# Designing a nanobody against HdeA

HdeA is a bacterial chaperone that protects other proteins during acid stress.

Target sequence: MKYLIMLLSLAALSLPAAAADQNSADEMEIFTDNAENCIHFAGEWDVSLPADQKKDIKKALDETCPPAKEQQKVLREKYRNDPDMLAKINEFDLGQ

Starting nanobody (VHH): QVQLQESGGGLVQAGGSLRLSCAASGRTSSINNMGWYRQAPGKEREFVATINWGGSTNYADSVKGRFTISRDNAKNTVYLQMNSLKPEDTAVYYCAATTIEFDDGSTTATFEDYWGQGTQVTVSS

Structure prediction before any mutation:
């Protein structure tokens, strides 16, 4: 989360609207990356995998699925009046 | 806790077809993936096919092109369509499922694997 590390003078040139648009793009990207990884690693699980592979997959799921679920909840509330954004957010089925 | 019940096994001639079903009951909303495994006499249990909640499938090389796994989410049931059967396919076929749950506020997932009782498939030459 270092987009603000553009700390440089250019960040000072950023208009409030431009900074807000960049923040929205960054948060959707972080959410999308976590959600895609969560779905990917859940799909790799197989009851017959060796224990060390199961452990690696569990670690990846723990790192991506809980953050994605929380991000999805927050983004749904933030964009509750924006149908196009909600469609993008709801594209991901992260289970219950 | 998930319960799995296989059906559809039986005796078939080589070249024939069978369709296995696996019905899931209990806490089915947490099922992440389901699959089929088989065990021939004197051999270790081996992977046959899996399908995840998104519909992605994976197959053992020995069954690719002959077997098809599919799912009916409304019925919580997974199917294995077995075509062009060979005597080497003779085995007890087991359904398995993995549940994944995330508690609110938790940073860790809980995984549980469940197995059915198995259904016999016998392919005669």
């Amino acid at each position: 989360m270092k987009y603000l590390i553009m700390l440089l003078s250019l960040a000072a040139l950023s208009l409030p609207a431009a900074a807000a648009d960049q923040n929205s793009a960054d948060e959707m990207e972080i959410f999308t990356d976590n959600a895609e990884n969560c779905i990917h690693f859940a799909g790799e699980w197989d009851v017959s995998l060796p224990a060390d592979q199961k452990k690696d997959i569990k670690k990846a799921l723990d790192e991506t699925c809980p953050p994605a679920k929380e991000q999805q909840k927050v983004l749904r509330e933030k964009y509750r009046n924006d149908p196009d954004m909600l469609a993008k957010i709801n594209e991901f089925d992260l289970g219950q | 806790q998930v319960q799995l019940q296989e059906s559809g096994g039986g005796l078939v001639q080589a070249g024939g077809s069978l369709r296995l079903s696996c019905a899931a009951s209990g806490r089915t909303s947490s099922i992440n993936n389901m699959g089929w495994y088989r065990q021939a006499p004197g051999k270790e249990r081996e992977f046959v096919a899996t399908i995840n909640w998104g519909g992605s499938t994976n197959y053992a090389d020995s069954v690719k092109g002959r077997f098809t796994i599919s799912r009916d989410n409304a019925k919580n049931t997974v199917y294995l369509q077995m075509n062009s059967l060979k005597p080497e396919d003779t085995a007890v076929y087991y359904c398995a499922a993995t549940t994944i749950e995330f508690d609110d506020g938790s940073t860790t997932a809980t995984f549980e694997d469940y197995w059915g009782q198995g259904t016999q498939v016998t392919v005669s030459s």

The site spans helices and loops of the target. Its helical part includes A42, G43, K54, K58, L61, D62, C65, P66 and K69, while loops supply W45 to S48 and D93 to Q96. Numbering runs sequentially along each chain and follows no antibody scheme.

All structures and outcomes here are computational predictions, not measurements. Each step makes one or more substitutions in the template, the best nanobody so far. Substituted residues always belong to the binder, and their partners are marked as the target's.

## Step 1: W53→R/F102→Y

These substitutions fall in the binding loops CDR2 and CDR3, respectively. The starting nanobody cannot be placed reliably on HdeA, so the old residues have no assignable contacts. Introduced together, the changes produce a large gain in predicted binding, and this variant becomes the template.

R53 forms a salt bridge with target D93. Y102 lies against target L61, C65, P66 and K69, and hydrogen-bonds to D62 and the L61 backbone. The new charge and the new hydroxyl may both help fix the pose, but their contributions cannot be separated.

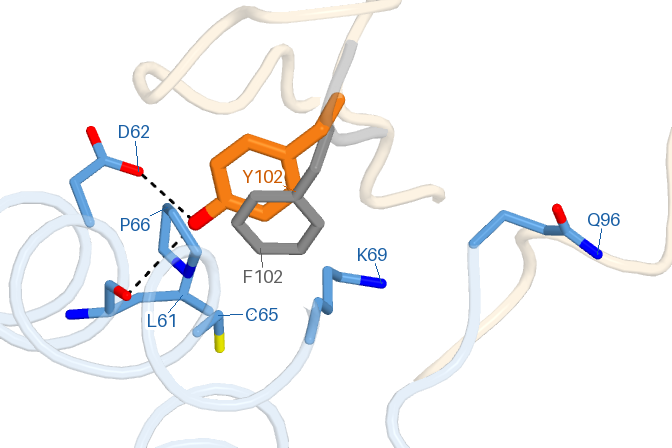
F102→Y beside target L61, D62, C65, P66 and K69, with the old side chain gray, the new one orange and target residues blue. Here and below, any dashes link polar atoms that lie close in one sampled model; the text follows the consensus of the predictions, so the two can differ.

## Step 2: N33→H/Y102→F/D113→W

N33, in CDR1, hydrogen-bonds to the target backbone at G43 and W45, while Y102 bonds to target L61 and D62. D113, in CDR3, pairs with target K54, hydrogen-bonds to W45 and touches V47. Given these substitutions, the model expects greatly diminished binding.

No reliable pose remains. Three polar groups change at once, so any of them could be responsible.

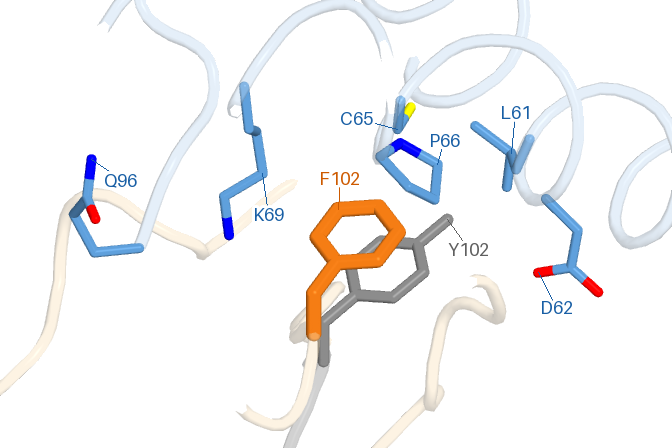
Y102→F with target L61, D62, C65, P66 and K69.

## Step 3: N32→Q

N32, in CDR1, rests against target A42 and hydrogen-bonds to its backbone. In silico, the variant's affinity declines relative to the template.

Q32 still touches A42 but loses the hydrogen bond, and binder I100 and Y102 both lose their packing against target L61. The extra methylene probably carries the amide out of bonding position.

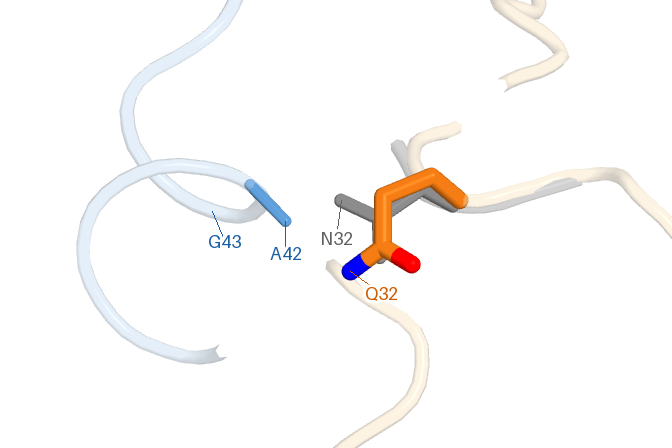
N32→Q next to target A42 and G43.

## Step 4: I100→L

I100, in CDR3, makes nonpolar contact with target A42 and L61. Introduced into the template, leucine produces a loss in predicted binding.

L100 only grazes A42, and neither it nor binder Y102 packs against target L61. The two isomers are similar in size and hydrophobicity, so the position of the branch likely matters in these surroundings.

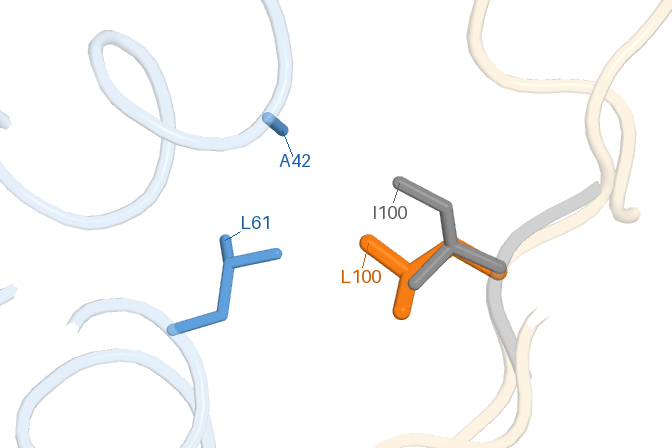
I100→L with target A42 and L61.

## Step 5: T107→N/T108→W

In CDR3, T107 sits against target P66, while T108 brushes target K58 and D62. Given this pair, the model expects much weaker binding.

The nanobody has no dependable placement. Tryptophan may be too bulky here, or the P66 contact may be missed, but neither substitution is tested alone.

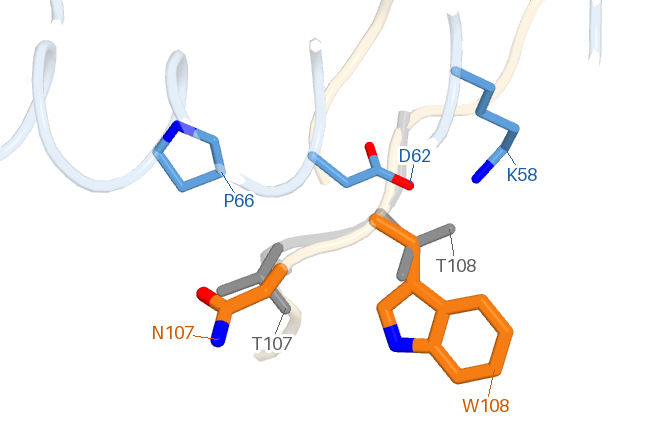
T107→N/T108→W near target K58, D62 and P66.

## Step 6: N33→E/R53→W/Y102→L

N33 bonds to the target backbone, R53 pairs with target D93, and Y102 covers the target surface around C65 and P66. In silico, this variant's affinity falls far below the template's.

No convincing complex forms. Tryptophan cannot keep the salt bridge, leucine lacks a hydroxyl, and charged glutamate cannot donate a side-chain hydrogen bond. Each is a plausible cause.

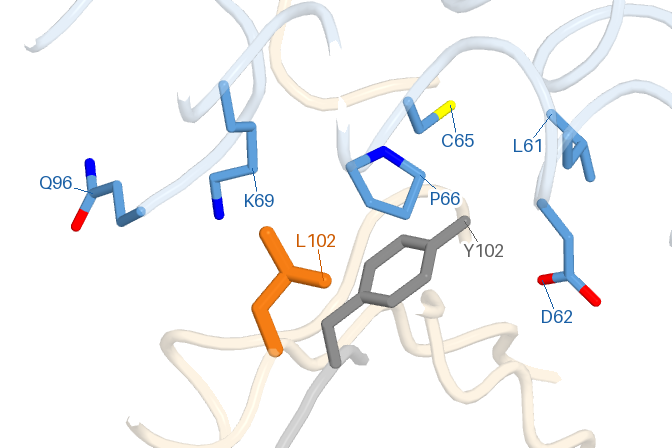
Y102→L among target L61, D62, C65, P66 and K69.

## Step 7: I100→Y/T108→H/F111→W

I100 touches target A42 and L61, and T108 skims target K58 and D62. F111, also in CDR3, lies against target W45, K58 and L61. Placed in the template, these substitutions produce a large loss in predicted binding.

The pose becomes uncertain. All three side chains grow, and two share target L61 as a neighbor, so crowding is a reasonable guess.

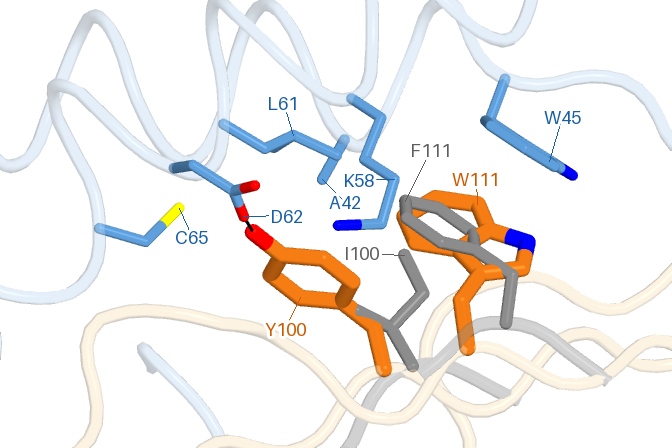
I100→Y/F111→W with target A42, W45, K58 and L61.

## Step 8: D113→W

D113 links target K54, W45 and V47, and this time it changes alone. Given tryptophan here, the model expects sharply diminished binding.

The model cannot settle on a pose. A large neutral ring presumably cannot stand in for a small carboxylate beside a lysine. This substitution could by itself account for step 2, which leaves the other two changes there unjudged.

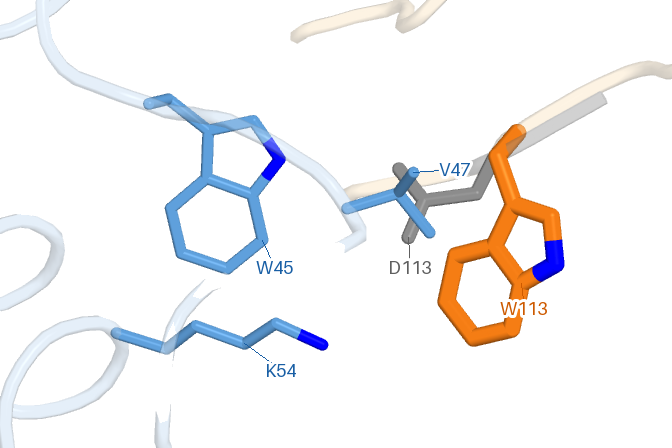
D113→W beside target W45, V47 and K54.

## Step 9: Y102→W

Y102 combines ring packing with hydrogen bonds to target D62 and the L61 backbone. In silico, the tryptophan variant's affinity drops below the template's.

W102 still meets target L61, C65, P66 and K69 but makes neither hydrogen bond, and binder I100 loses target A42 and L61. The larger ring seems to sacrifice polar contacts while disturbing nearby packing.

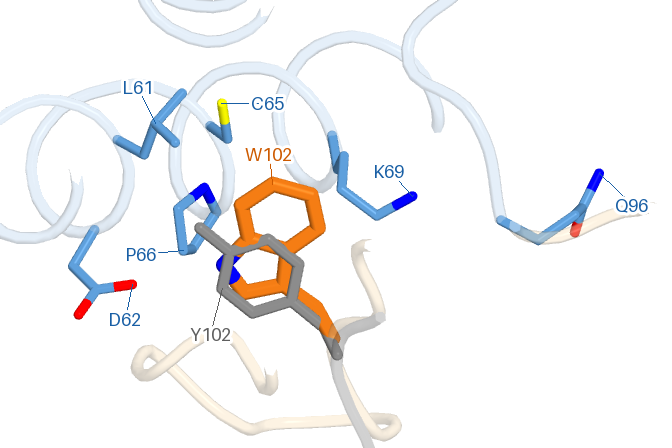
Y102→W with target L61, D62, C65, P66 and K69.

## Step 10: N32→Q/I100→L/F111→I

The template is still that of step 1. N32 contacts target A42, I100 contacts target A42 and L61, and F111 contacts target W45, K58 and L61. Introduced together, the substitutions produce a gain in predicted binding, and all three are carried forward.

On the target, A42 now meets Q32, L61 meets L100, and W45 and K58 meet I111. Binder Y102 gives up its L61 packing and its D62 hydrogen bond, so the contacts alone do not explain the gain.

Notice that two of these substitutions are unfavorable singly. Perhaps the smaller I111 lets L100 reach target L61, but F111→I is never tested alone, so the credit belongs to the combination.

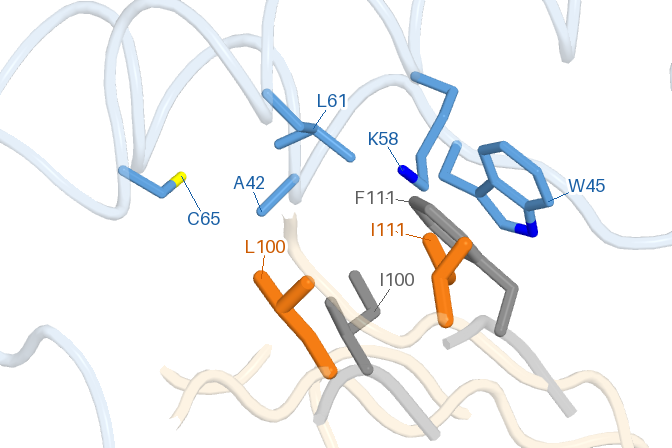
I100→L/F111→I with target A42, W45, K58 and L61.

## Step 11: N33→Y/A97→F

In the new template, N33 hydrogen-bonds to the target backbone at A42 and W45, and A97 in CDR3 just reaches target V47. Given these substitutions, the model expects greatly reduced binding.

Y33 packs against target W45 and D46 and makes hydrogen bonds along W45 to V47, while F97 finds no stable partner. Binder Y37, R53 and Y102 also gain contacts. These additions do not explain the loss, though fitting in two rings may strain the loops.

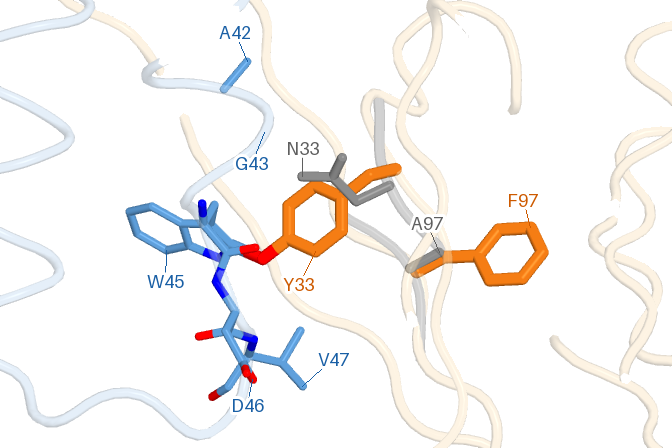
N33→Y/A97→F near target A42, G43, W45, D46 and V47.

## Step 12: T98→A/I111→P

T98, in CDR3, both touches and hydrogen-bonds to target W45, and I111 rests on target W45 and K58. In silico, affinity declines steeply relative to the template.

No trustworthy pose emerges. Alanine removes a hydroxyl and proline constrains the backbone, so either could undo the fit around W45.

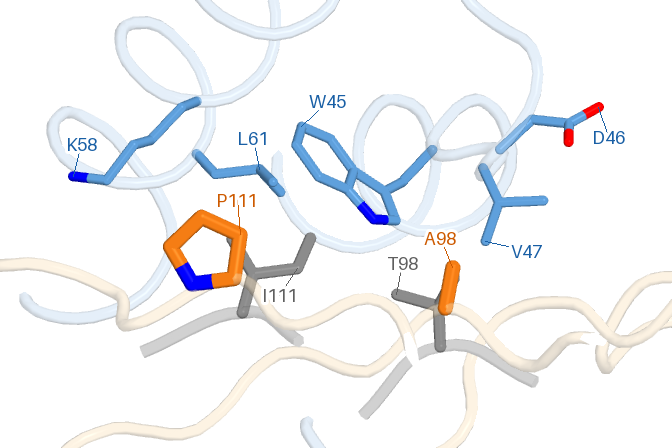
T98→A/I111→P with target W45, D46, V47, K58 and L61.

## Step 13: A96→M/S106→M/T108→N

Within CDR3, A96 touches target V47, S106 grazes target P66, and T108 leans on target D62. Introduced into the template, the set produces a loss in predicted binding.

M96 has no lasting contact, M106 reaches target K69, and N108 only skims target K58, D62 and P66. Binder R53, L100 and Y102 gain packing, but T98 and I111 lose some, and D113 loses its salt bridge to target K54. The losses apparently outweigh the gains.

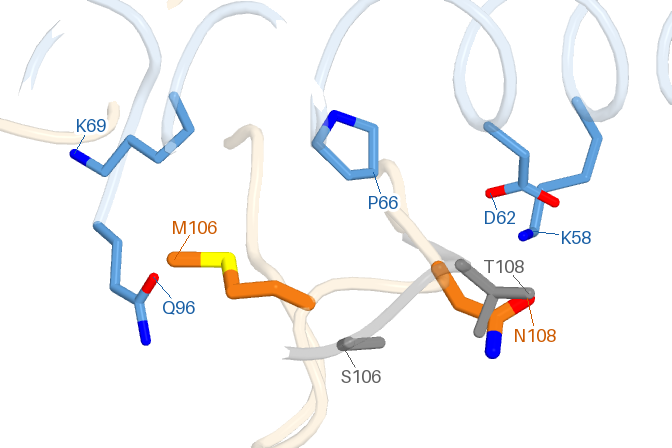
S106→M/T108→N near target K58, D62, P66 and K69.

## Step 14: A109→Q/I111→F

A109, in CDR3, hydrogen-bonds through its backbone to target K58 and D62, and I111 contacts target W45 and K58. Given these substitutions, the model expects far weaker binding.

The nanobody loses its defined placement. Phenylalanine fits at 111 in the earlier template, so it may conflict with the newer L100, or the long, polar glutamine may be unsuitable at 109.

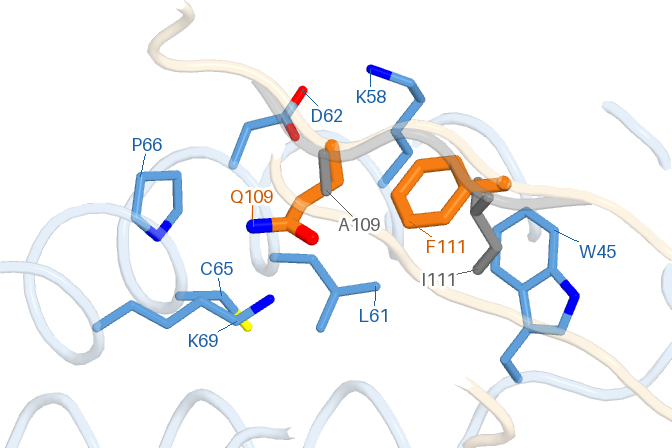
A109→Q/I111→F with target W45, K58, L61, D62 and P66.

## Step 15: D113→K

D113 holds its salt bridge to target K54 and hydrogen bond to W45, and lies against W45 and V47. In silico, the lysine variant's affinity falls far short of the template's.

Again there is no reliable pose. Repulsion from K54 is likely, but neutral tryptophan also fails here, which suggests that the carboxylate itself matters.

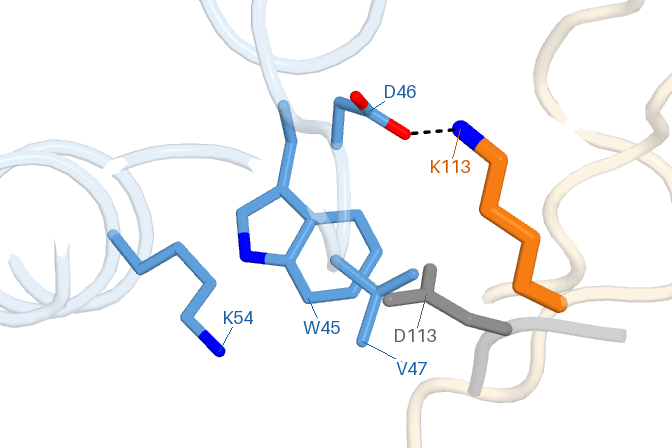
D113→K beside target W45, D46, V47 and K54.

## Step 16: A109→V

A109 engages target K58 and D62 only through its backbone. Introduced into the template, valine produces a gain in predicted binding and is kept.

V109 preserves those hydrogen bonds and adds packing against target K58, L61 and P66. Its compact, branched side chain probably fills nonpolar space that alanine leaves open.

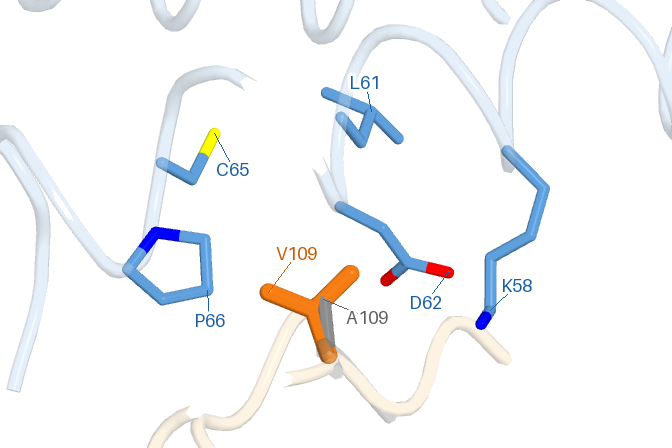
A109→V with target K58, L61, D62, C65 and P66.

## What this target wants from a binder

The best design comes from step 16. It carries N32→Q/W53→R/I100→L/F102→Y/A109→V/F111→I and is predicted to bind far better than the start, with a confidently modelled interface.

Final sequence: QVQLQESGGGLVQAGGSLRLSCAASGRTSSIQNMGWYRQAPGKEREFVATINRGGSTNYADSVKGRFTISRDNAKNTVYLQMNSLKPEDTAVYYCAATTLEYDDGSTTVTIEDYWGQGTQVTVSS

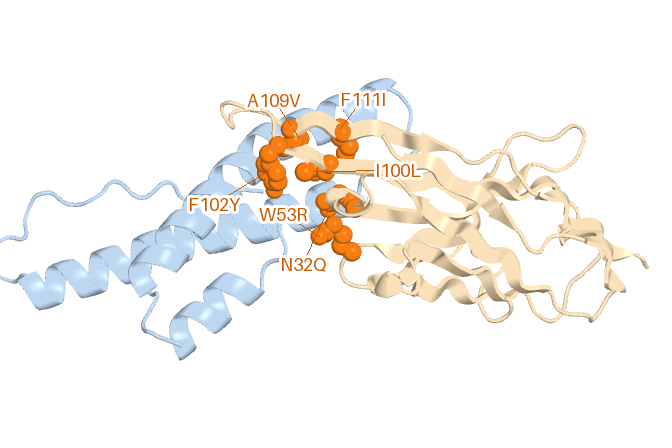
The final complex, with HdeA pale blue, the nanobody pale orange and side chains that differ from the start as orange spheres.

The predictions favor an interface carried mainly by CDR3. The clearest preference is for aspartate at binder position 113, facing target K54 and W45. Nearby, binder T98 packs against target W45, while A96 and the framework residues Y37 and W115 meet target V47. Binder N33 bonds to the target backbone and R53 pairs with target D93, although neither position is tested alone.

Around target K58 and L61, the predictions favor moderately sized aliphatic side chains: valine at 109, and leucine at 100 in combination with isoleucine at 111 and glutamine at 32. At 102 they favor tyrosine over tryptophan. In the final complex, that tyrosine lies against target C65, P66, K69 and Q96 and hydrogen-bonds to the L94 backbone.

They disfavor removing or reversing the charge at 113. They also disfavor the combinations that put new aromatic rings at 33, 97, 100 or 108, or proline or tryptophan at 111. Overall, the modelled site rewards matched charges and closely fitting side chains more than added bulk.